Engineer: The target is outer membrane protein assembly factor BamE from Acinetobacter chinensis.

Target sequence: MKSIMVLLLTMGLSGCVLSPTGTVSGSASRYETNRDQMSSYVGLSKQELTAKLGNPDKRGTIRSNSEIWIFEKQNPFTIVGCSYAFQIDDGVVVKWGQKGCPIRDNKKDYKQVPKSTPVPEPTLDIFNLPEMKYN

Starting minibinder: SEEEIKILKRKLKELERREKEIESEKYIVVKQIKNSKSSSDKKKLKKILKELFIELDKVQLKIFETENDILDLQ

This is the structural model for those sequences.
């Protein structure tokens, strides 16, 4: 809206020192990212993962009790844009991966975590998925 | 400081420019893969596409970190 008002609100809040976590300098928070959220899905059941993300766009088995679920978040004109992948062993999510997904979605509210918490790295290499039979 | 914030904002603009460039390059490479008739060419193009995705992921993390650094200085 008006840059001057935004700057004044930022400075008027003194928010960097009195952050939403209520801490004084030296203990800052950061917003969660989409990668934090995907990492937090490790340990979920299939039903819980479906409740979070809906049905996968692709799924396949790699062993008798192991499957890969792939969620594609792109319009038709960016076909190789954003994908999330999860490995599910014995009905439980054990690994997550992604390629080309935004670190944060526009207009999504994210909760805060301690700044010392690193942004998680994927644990499933989406570029070298095991050979699988798609369902 | 004001100078540190100015430097970081310039870095952020450069990172955002690179992000847009990578998205454009991905689109071009995807079209080239679809139009390729050689499996050897497709393999080379898929390797390039993988490298673009890896760089994109790194750039997006750097953007996020740079935004946080600016917030910490304000």
């Amino acid at each position: 809206m008006k840059s001057i008002m935004v700057l004044l609100l930022t400075m008027g809040l003194s928010g960097c020192v009195l952050s939403p976590t209520g801490t004084v300098s030296g203990s800052a928070s950061r917003y969660e990212t989409n990668r934090d959220q995907m990492s937090s899905y490790v340990g979920l059941s299939k039903q819980e993962l479906t409740a979070k993300l809906g049905n996968p766009d692709k799924r396949g088995t790699i062993r008798s009790n192991s499957e890969i679920w792939i969620f594609e978040k792109q319009n038709p004109f960016t076909i190789v844009g954003c994908s999330y992948a999860f490995q599910i062993d014995d009905g439980v999510v054990v690994k997550w991966g992604q390629k080309g997904c935004p670190i944060r979605d526009n207009k999504k509210d994210y909760k805060q975590v301690p700044k010392s918490t690193p942004v998680p790295e994927p644990t499933l290499d989406i570029f070298n998925l095991p050979e699988m039979k798609y369902n | 400081s004001e100078e540190e914030i100015k430097i970081l904002k310039r870095k952020l603009k450069e990172l955002e420019r690179r992000e847009k460039e990578i998205e454009s390059e991905k689109y071009i490479v995807v079209k080239q893969i679809k139009n390729s008739k050689s499996s050897s060419d497709k393999k080379k193009l898929k390797k390039i596409l993988k490298e673009l995705f890896i760089e994109l992921d790194k750039v997006q993390l750097k953007i996020f970190e740079t935004e946080n650094d600016i917030l910490d200085l304000q």

Every structure here, and every gain, loss or tie, is computed rather than measured.

The first mutant changes lysine 50 to isoleucine and aspartate 57 to tryptophan in the binder's second helix. Lys50 rests on target Phe127, while Asp57 hydrogen-bonds to target Arg35, Gln98 and Gly100. Which way does binding move?

Analyst: Predicted binding deteriorates sharply. The binder shifts, putting Ile50 against target Ile79 and Val80, and Trp57 against target Val80, Gly100 and Pro102. Binder Phe53 loses most of its partners. The new hydrophobic contacts probably cannot repay the lost packing and hydrogen bonds.

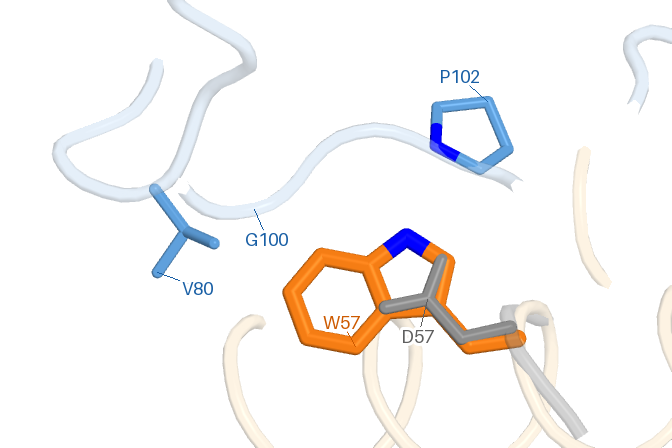
Aspartate 57 to tryptophan near target Val80, Gly100 and Pro102, with the old binder overlaid on the new pose (old side chain gray, new orange, target blue). Only one of the repeated predictions is pictured each time, with dashes for its possible hydrogen bonds; the description keeps to bonds found in a majority of the models.

Engineer: Further along that helix, Asn68 only grazes target Arg30 and Lys115. Does asparagine 68 to glutamine make the binder stick better?

Analyst: Yes, it improves predicted binding, and this becomes the parent sequence. Gln68 hydrogen-bonds to the backbone of target Tyr31, a residue binder Phe64 now also contacts. The extra methylene likely gives the amide enough reach.

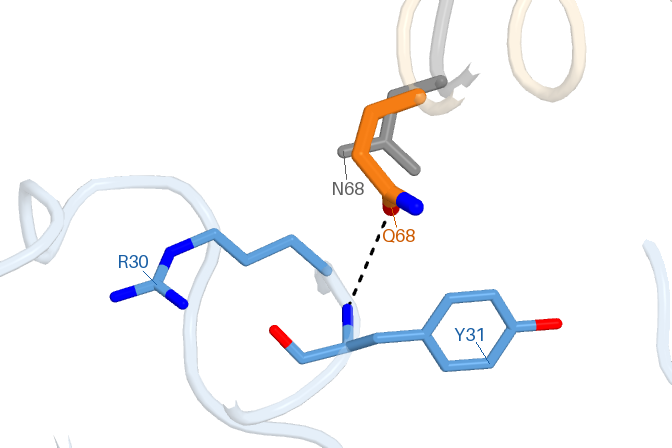
Asparagine 68 to glutamine, with target Arg30 and Tyr31.

Engineer: Binder Lys50 touches target Phe127, and Phe64, on the same helix, lies among target Arg30, Tyr31, Thr33, Ile103, Arg104 and Val119. With lysine 50 to aspartate and phenylalanine 64 to tyrosine, would binding remain the same?

Analyst: No, it is predicted to increase, and both edits join the parent sequence. Asp50 still touches target Phe127. Tyr64 keeps most of the ring's packing and adds hydrogen bonds to target Arg30 and the Tyr31 backbone. Those bonds may help, but the edits' contributions cannot be separated.

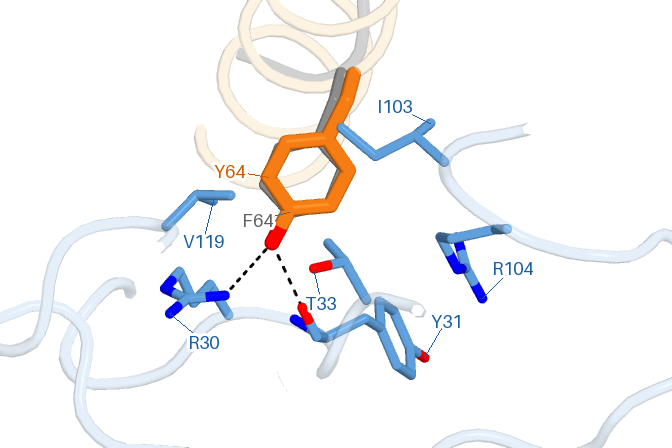
Phenylalanine 64 to tyrosine, with target Arg30, Tyr31 and Ile103.

Engineer: Binder Leu61, a turn away, sits against target Ile103 and Val119. In which direction does leucine 61 to tyrosine take binding?

Analyst: Downward, in the prediction. Tyr61 has the same partners, so the contacts don't explain the loss.

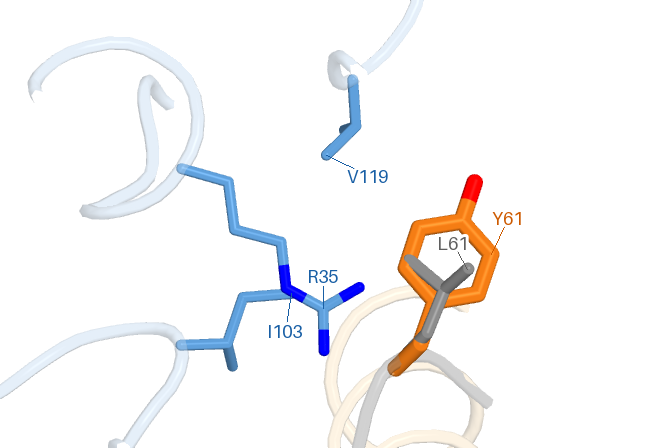
Leucine 61 to tyrosine, with target Arg35, Ile103 and Val119.

Engineer: Binder Asp50 lies against target Phe127. Does aspartate 50 to leucine improve binding?

Analyst: No, modelled binding gets worse. Leu50 still meets Phe127, but binder Leu61 loses target Ile103. A greasy side chain seems a natural partner for an aromatic ring, yet it may subtly alter how the helix sits.

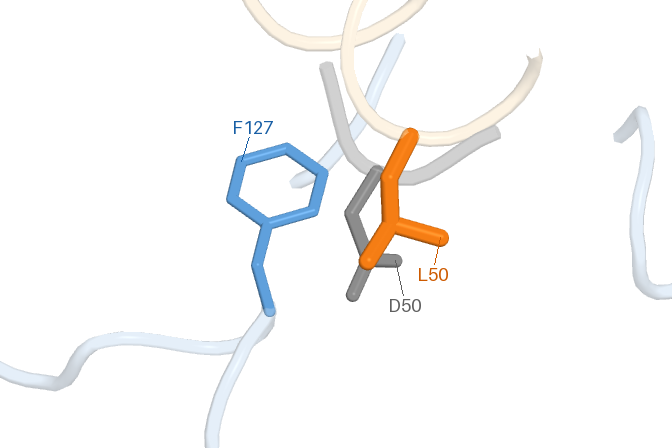
Aspartate 50 to leucine, with target Phe127.

Engineer: Binder Tyr64 packs broadly and hydrogen-bonds to target Arg30 and Tyr31. If tyrosine 64 to threonine were the only difference from the parent sequence, would binding hold steady?

Analyst: No, it is expected to fall steeply. Thr64 merely brushes target Thr33, Ile103 and Val119, and binder Gln68 loses its hydrogen bond. New contacts elsewhere, including a salt bridge from binder Asp57 to target Arg35, don't compensate. Threonine is probably too small to fill the ring's place.

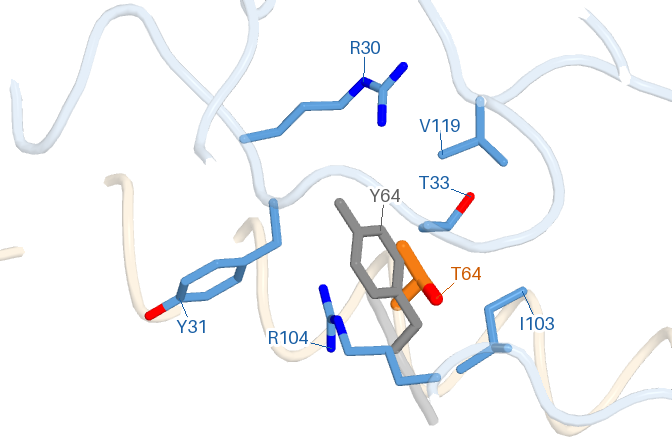
Tyrosine 64 to threonine, with target Arg30, Thr33, Ile103 and Val119.

Engineer: Binder Asp50 contacts target Phe127, while Asp57 makes its hydrogen bonds and leans on target Lys99. What follows from aspartate 50 to alanine plus aspartate 57 to glutamine?

Analyst: Computed binding deteriorates. Ala50 retains its contact. Gln57 keeps the bonds to target Arg35 and Gln98 and reaches Pro122, but loses Lys99 and the Gly100 backbone bond. The longer, neutral side chain may fit less well, though either edit could be responsible.

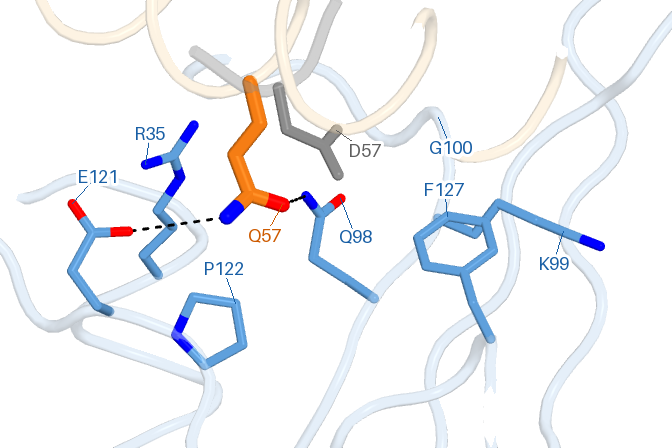
Aspartate 57 to glutamine, with target Arg35, Gln98, Gly100 and Pro122.

Engineer: Ile54, in the binder's second helix, also touches target Phe127, a turn from Asp57 and its polar contacts. Do isoleucine 54 to tyrosine and aspartate 57 to tyrosine give a better grip?

Analyst: No, predicted binding is far worse. The binder moves, Tyr54 has no stable partner, and Tyr57 only skims target Arg35. Two bulky rings probably cannot be accommodated while preserving the hydrogen bonds.

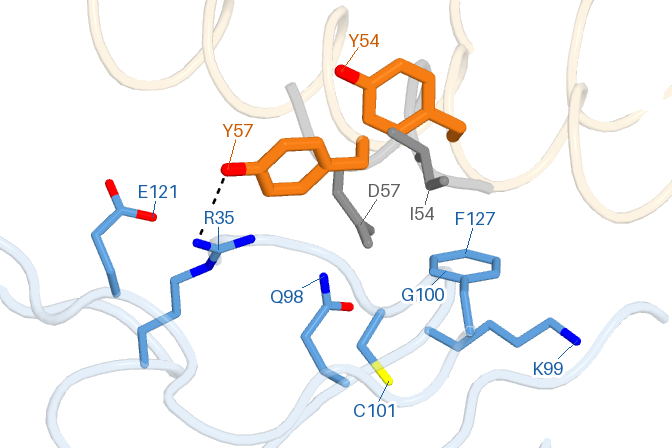
Isoleucine 54 to tyrosine and aspartate 57 to tyrosine, with target Arg35, Gln98 and Phe127.

Engineer: With only isoleucine 54 to valine, at that same contact with target Phe127, would binding stay put?

Analyst: Yes, it is predicted to stay about the same, and the parent sequence keeps isoleucine. Val54 still reaches Phe127, so the missing carbon seems dispensable.

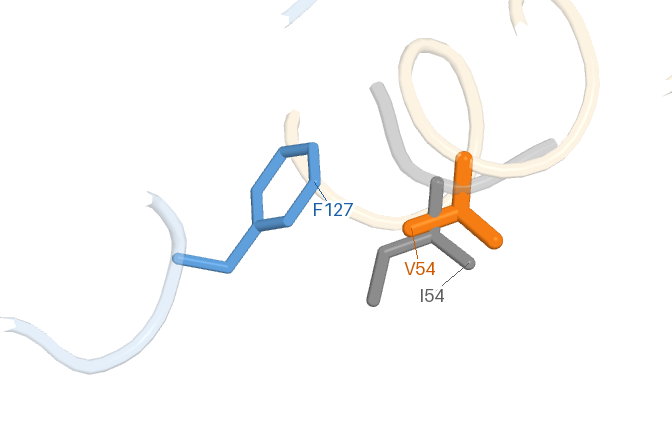
Isoleucine 54 to valine, with target Phe127.

Engineer: Binder Asp50 meets target Phe127, and Leu71, near the second helix's end, meets target Tyr31. Which way does binding go with aspartate 50 to glutamine and leucine 71 to proline?

Analyst: Modelled binding declines. Gln50 keeps its partner, but Pro71 makes no lasting contact, and the salt bridge with target Lys115 passes from binder Asp72 to Asp69. Proline may distort the helix end, although its effect isn't isolated.

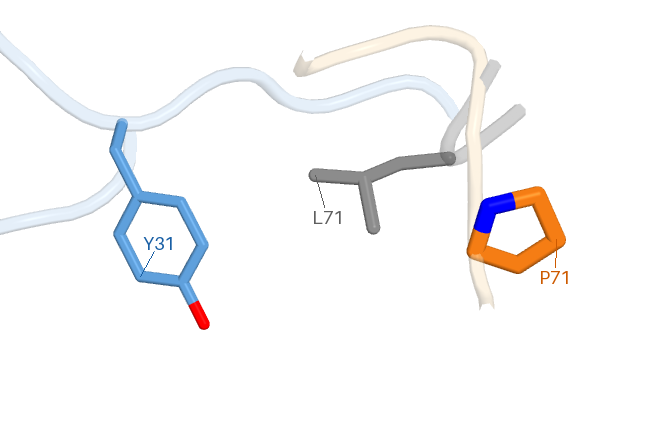
Leucine 71 to proline, with target Tyr31.

Engineer: In the binder's first helix, Tyr27 rests against target Ile79. Does tyrosine 27 to phenylalanine strengthen binding?

Analyst: No, predicted binding stays roughly where it was, and the edit isn't kept. Phe27 makes the same contact, suggesting the hydroxyl adds little.

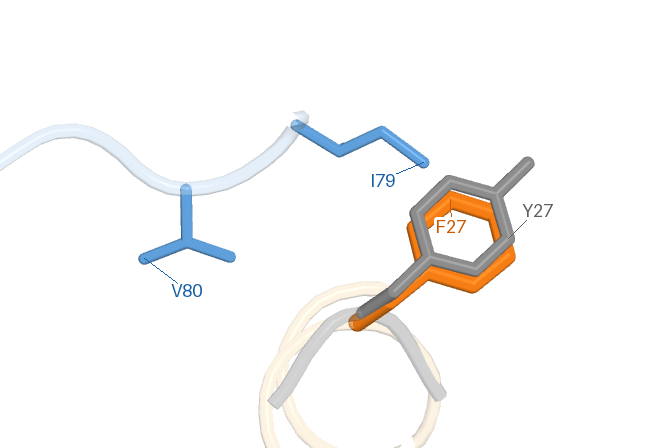
Tyrosine 27 to phenylalanine, with target Ile79 and Val80.

Engineer: Binder Tyr27 touches target Ile79, while Asp72, late in the second helix, touches target Ser27 and pairs with Lys115. Would binding be unchanged by tyrosine 27 to proline and aspartate 72 to glutamate?

Analyst: Yes, computed binding is about level, so the parent sequence stands. Pro27 only grazes target Val80, and Glu72 preserves the salt bridge without the Ser27 contact. The ring at 27 appears to matter little, and either acid seems to serve at 72.

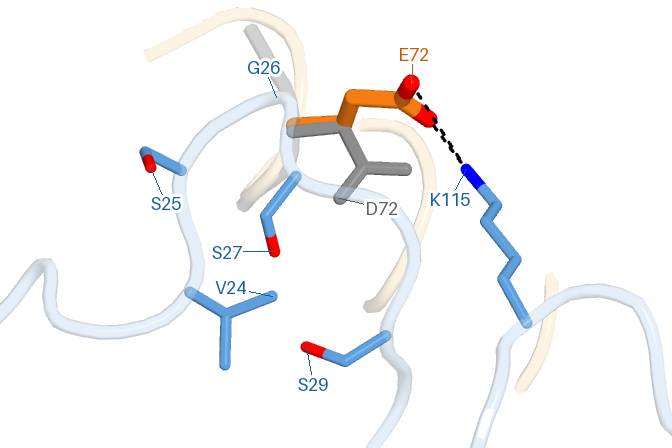
Aspartate 72 to glutamate, with target Ser27 and Lys115.

Engineer: Back at binder Leu61, against target Ile103 and Val119, how does leucine 61 to phenylalanine affect binding?

Analyst: It deteriorates in the prediction. Phe61 keeps both partners, leaving no obvious cause. Since tyrosine also loses here, the site may prefer leucine's shape to a flat ring.

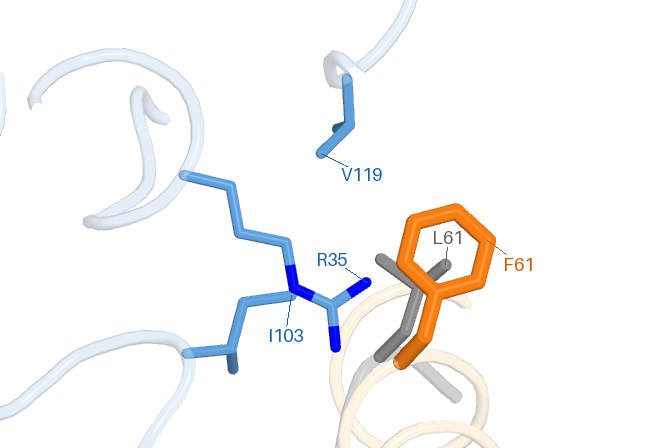
Leucine 61 to phenylalanine, with target Arg35, Ile103 and Val119.

Engineer: Lys26, in the binder's first helix, contacts target Val80, and Leu61 contacts target Ile103 and Val119. Do lysine 26 to valine and leucine 61 to valine help it stick?

Analyst: No, expected binding is much worse. Val26 still meets Val80, but Val61 loses target Val119 and scarcely reaches Arg35 and Ile103. Valine is plausibly too short at 61, and it also favors helices less, which could matter at either position.

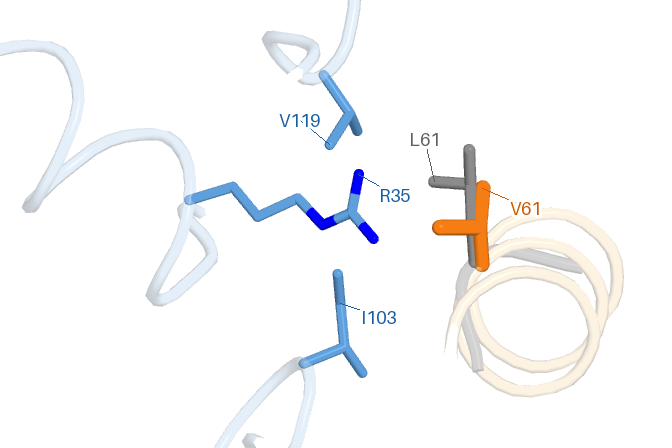
Leucine 61 to valine, with target Arg35, Ile103 and Val119.

Engineer: Binder Asp57 bonds to target Arg35, Gln98 and Gly100, and binder Asp72 pairs with target Lys115. Would aspartate 57 to tryptophan with aspartate 72 to glutamate leave binding as it is?

Analyst: No, it is predicted to drop greatly. Trp57 lies against Arg35 with none of the hydrogen bonds, while Glu72 keeps the salt bridge. Glutamate was tolerated in an earlier pair, so tryptophan is the likelier cause.

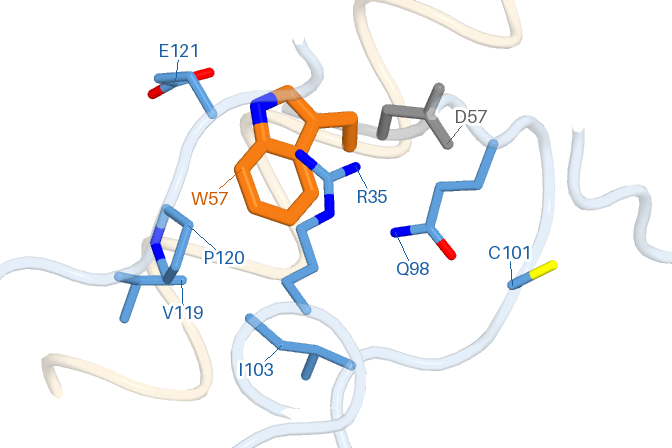
Aspartate 57 to tryptophan, with target Arg35, Gln98 and Cys101.

Engineer: Take that same polar site at binder Asp57, plus Tyr64 with its packing and bonds to target Arg30 and Tyr31. Where does binding go with aspartate 57 to asparagine and tyrosine 64 to aspartate?

Analyst: Far downward, as modelled. Asn57 bonds to target Arg35, Gln98 and the Cys101 backbone, giving up Gly100. Asp64 touches target Ile103 and forms a salt bridge with Arg104, but loses the ring's other contacts. A new charge pair probably cannot replace that packing, though both edits may contribute.

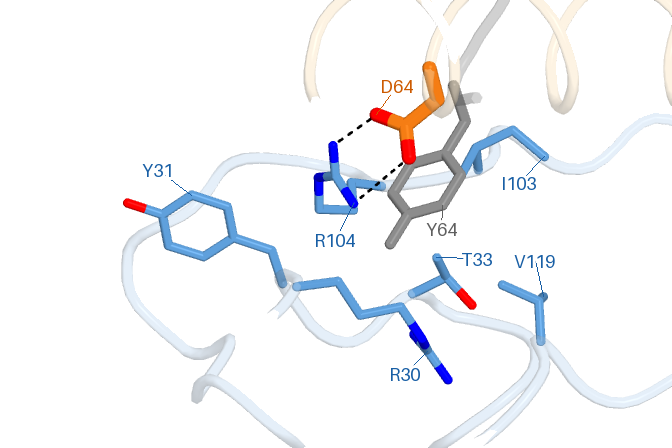
Tyrosine 64 to aspartate, with target Arg30, Tyr31, Ile103 and Arg104.

Engineer: Which design comes out best?

Analyst: The one combining lysine 50 to aspartate, phenylalanine 64 to tyrosine and asparagine 68 to glutamine. It is predicted to bind far better than the start, with a confidently modelled interface.

Final sequence: SEEEIKILKRKLKELERREKEIESEKYIVVKQIKNSKSSSDKKKLKKILDELFIELDKVQLKIYETEQDILDLQ

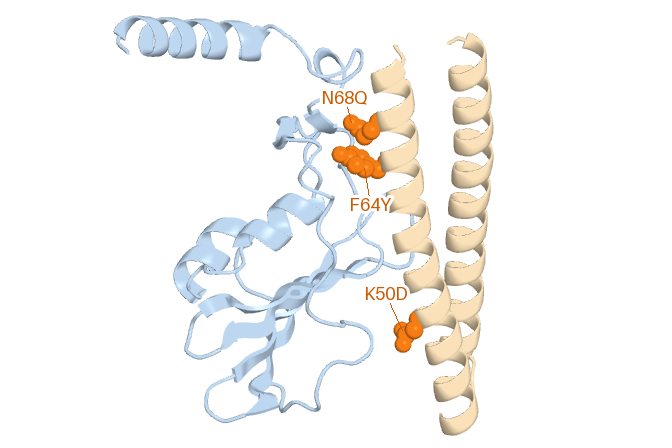
The final complex, with the target pale blue, the binder pale orange and side chains that differ from the start as orange spheres.

Engineer: What does this target want from a binder?

Analyst: The predictions favor an interface carried by the binder's second helix. Position 57 suits a short aspartate that bonds to target Gln98 and the Gly100 backbone. Position 61 suits leucine, against target Ile103 and Val119. Position 64 suits an aromatic ring, with tyrosine adding bonds to target Arg30 and Tyr31, and glutamine at 68 reaches that same Tyr31 backbone.

Around these, the best model keeps binder Phe53 against target Val80 and Phe127, binder Leu71 against target Tyr31, and an acid at 72 beside target Lys115. Aspartate is favored over leucine at 50, while 27 and 54 tolerate conservative edits. The predictions argue against rings at 61 and small residues at 64, and, from paired edits only, against bulk at 57, valine at 61 and proline at 71.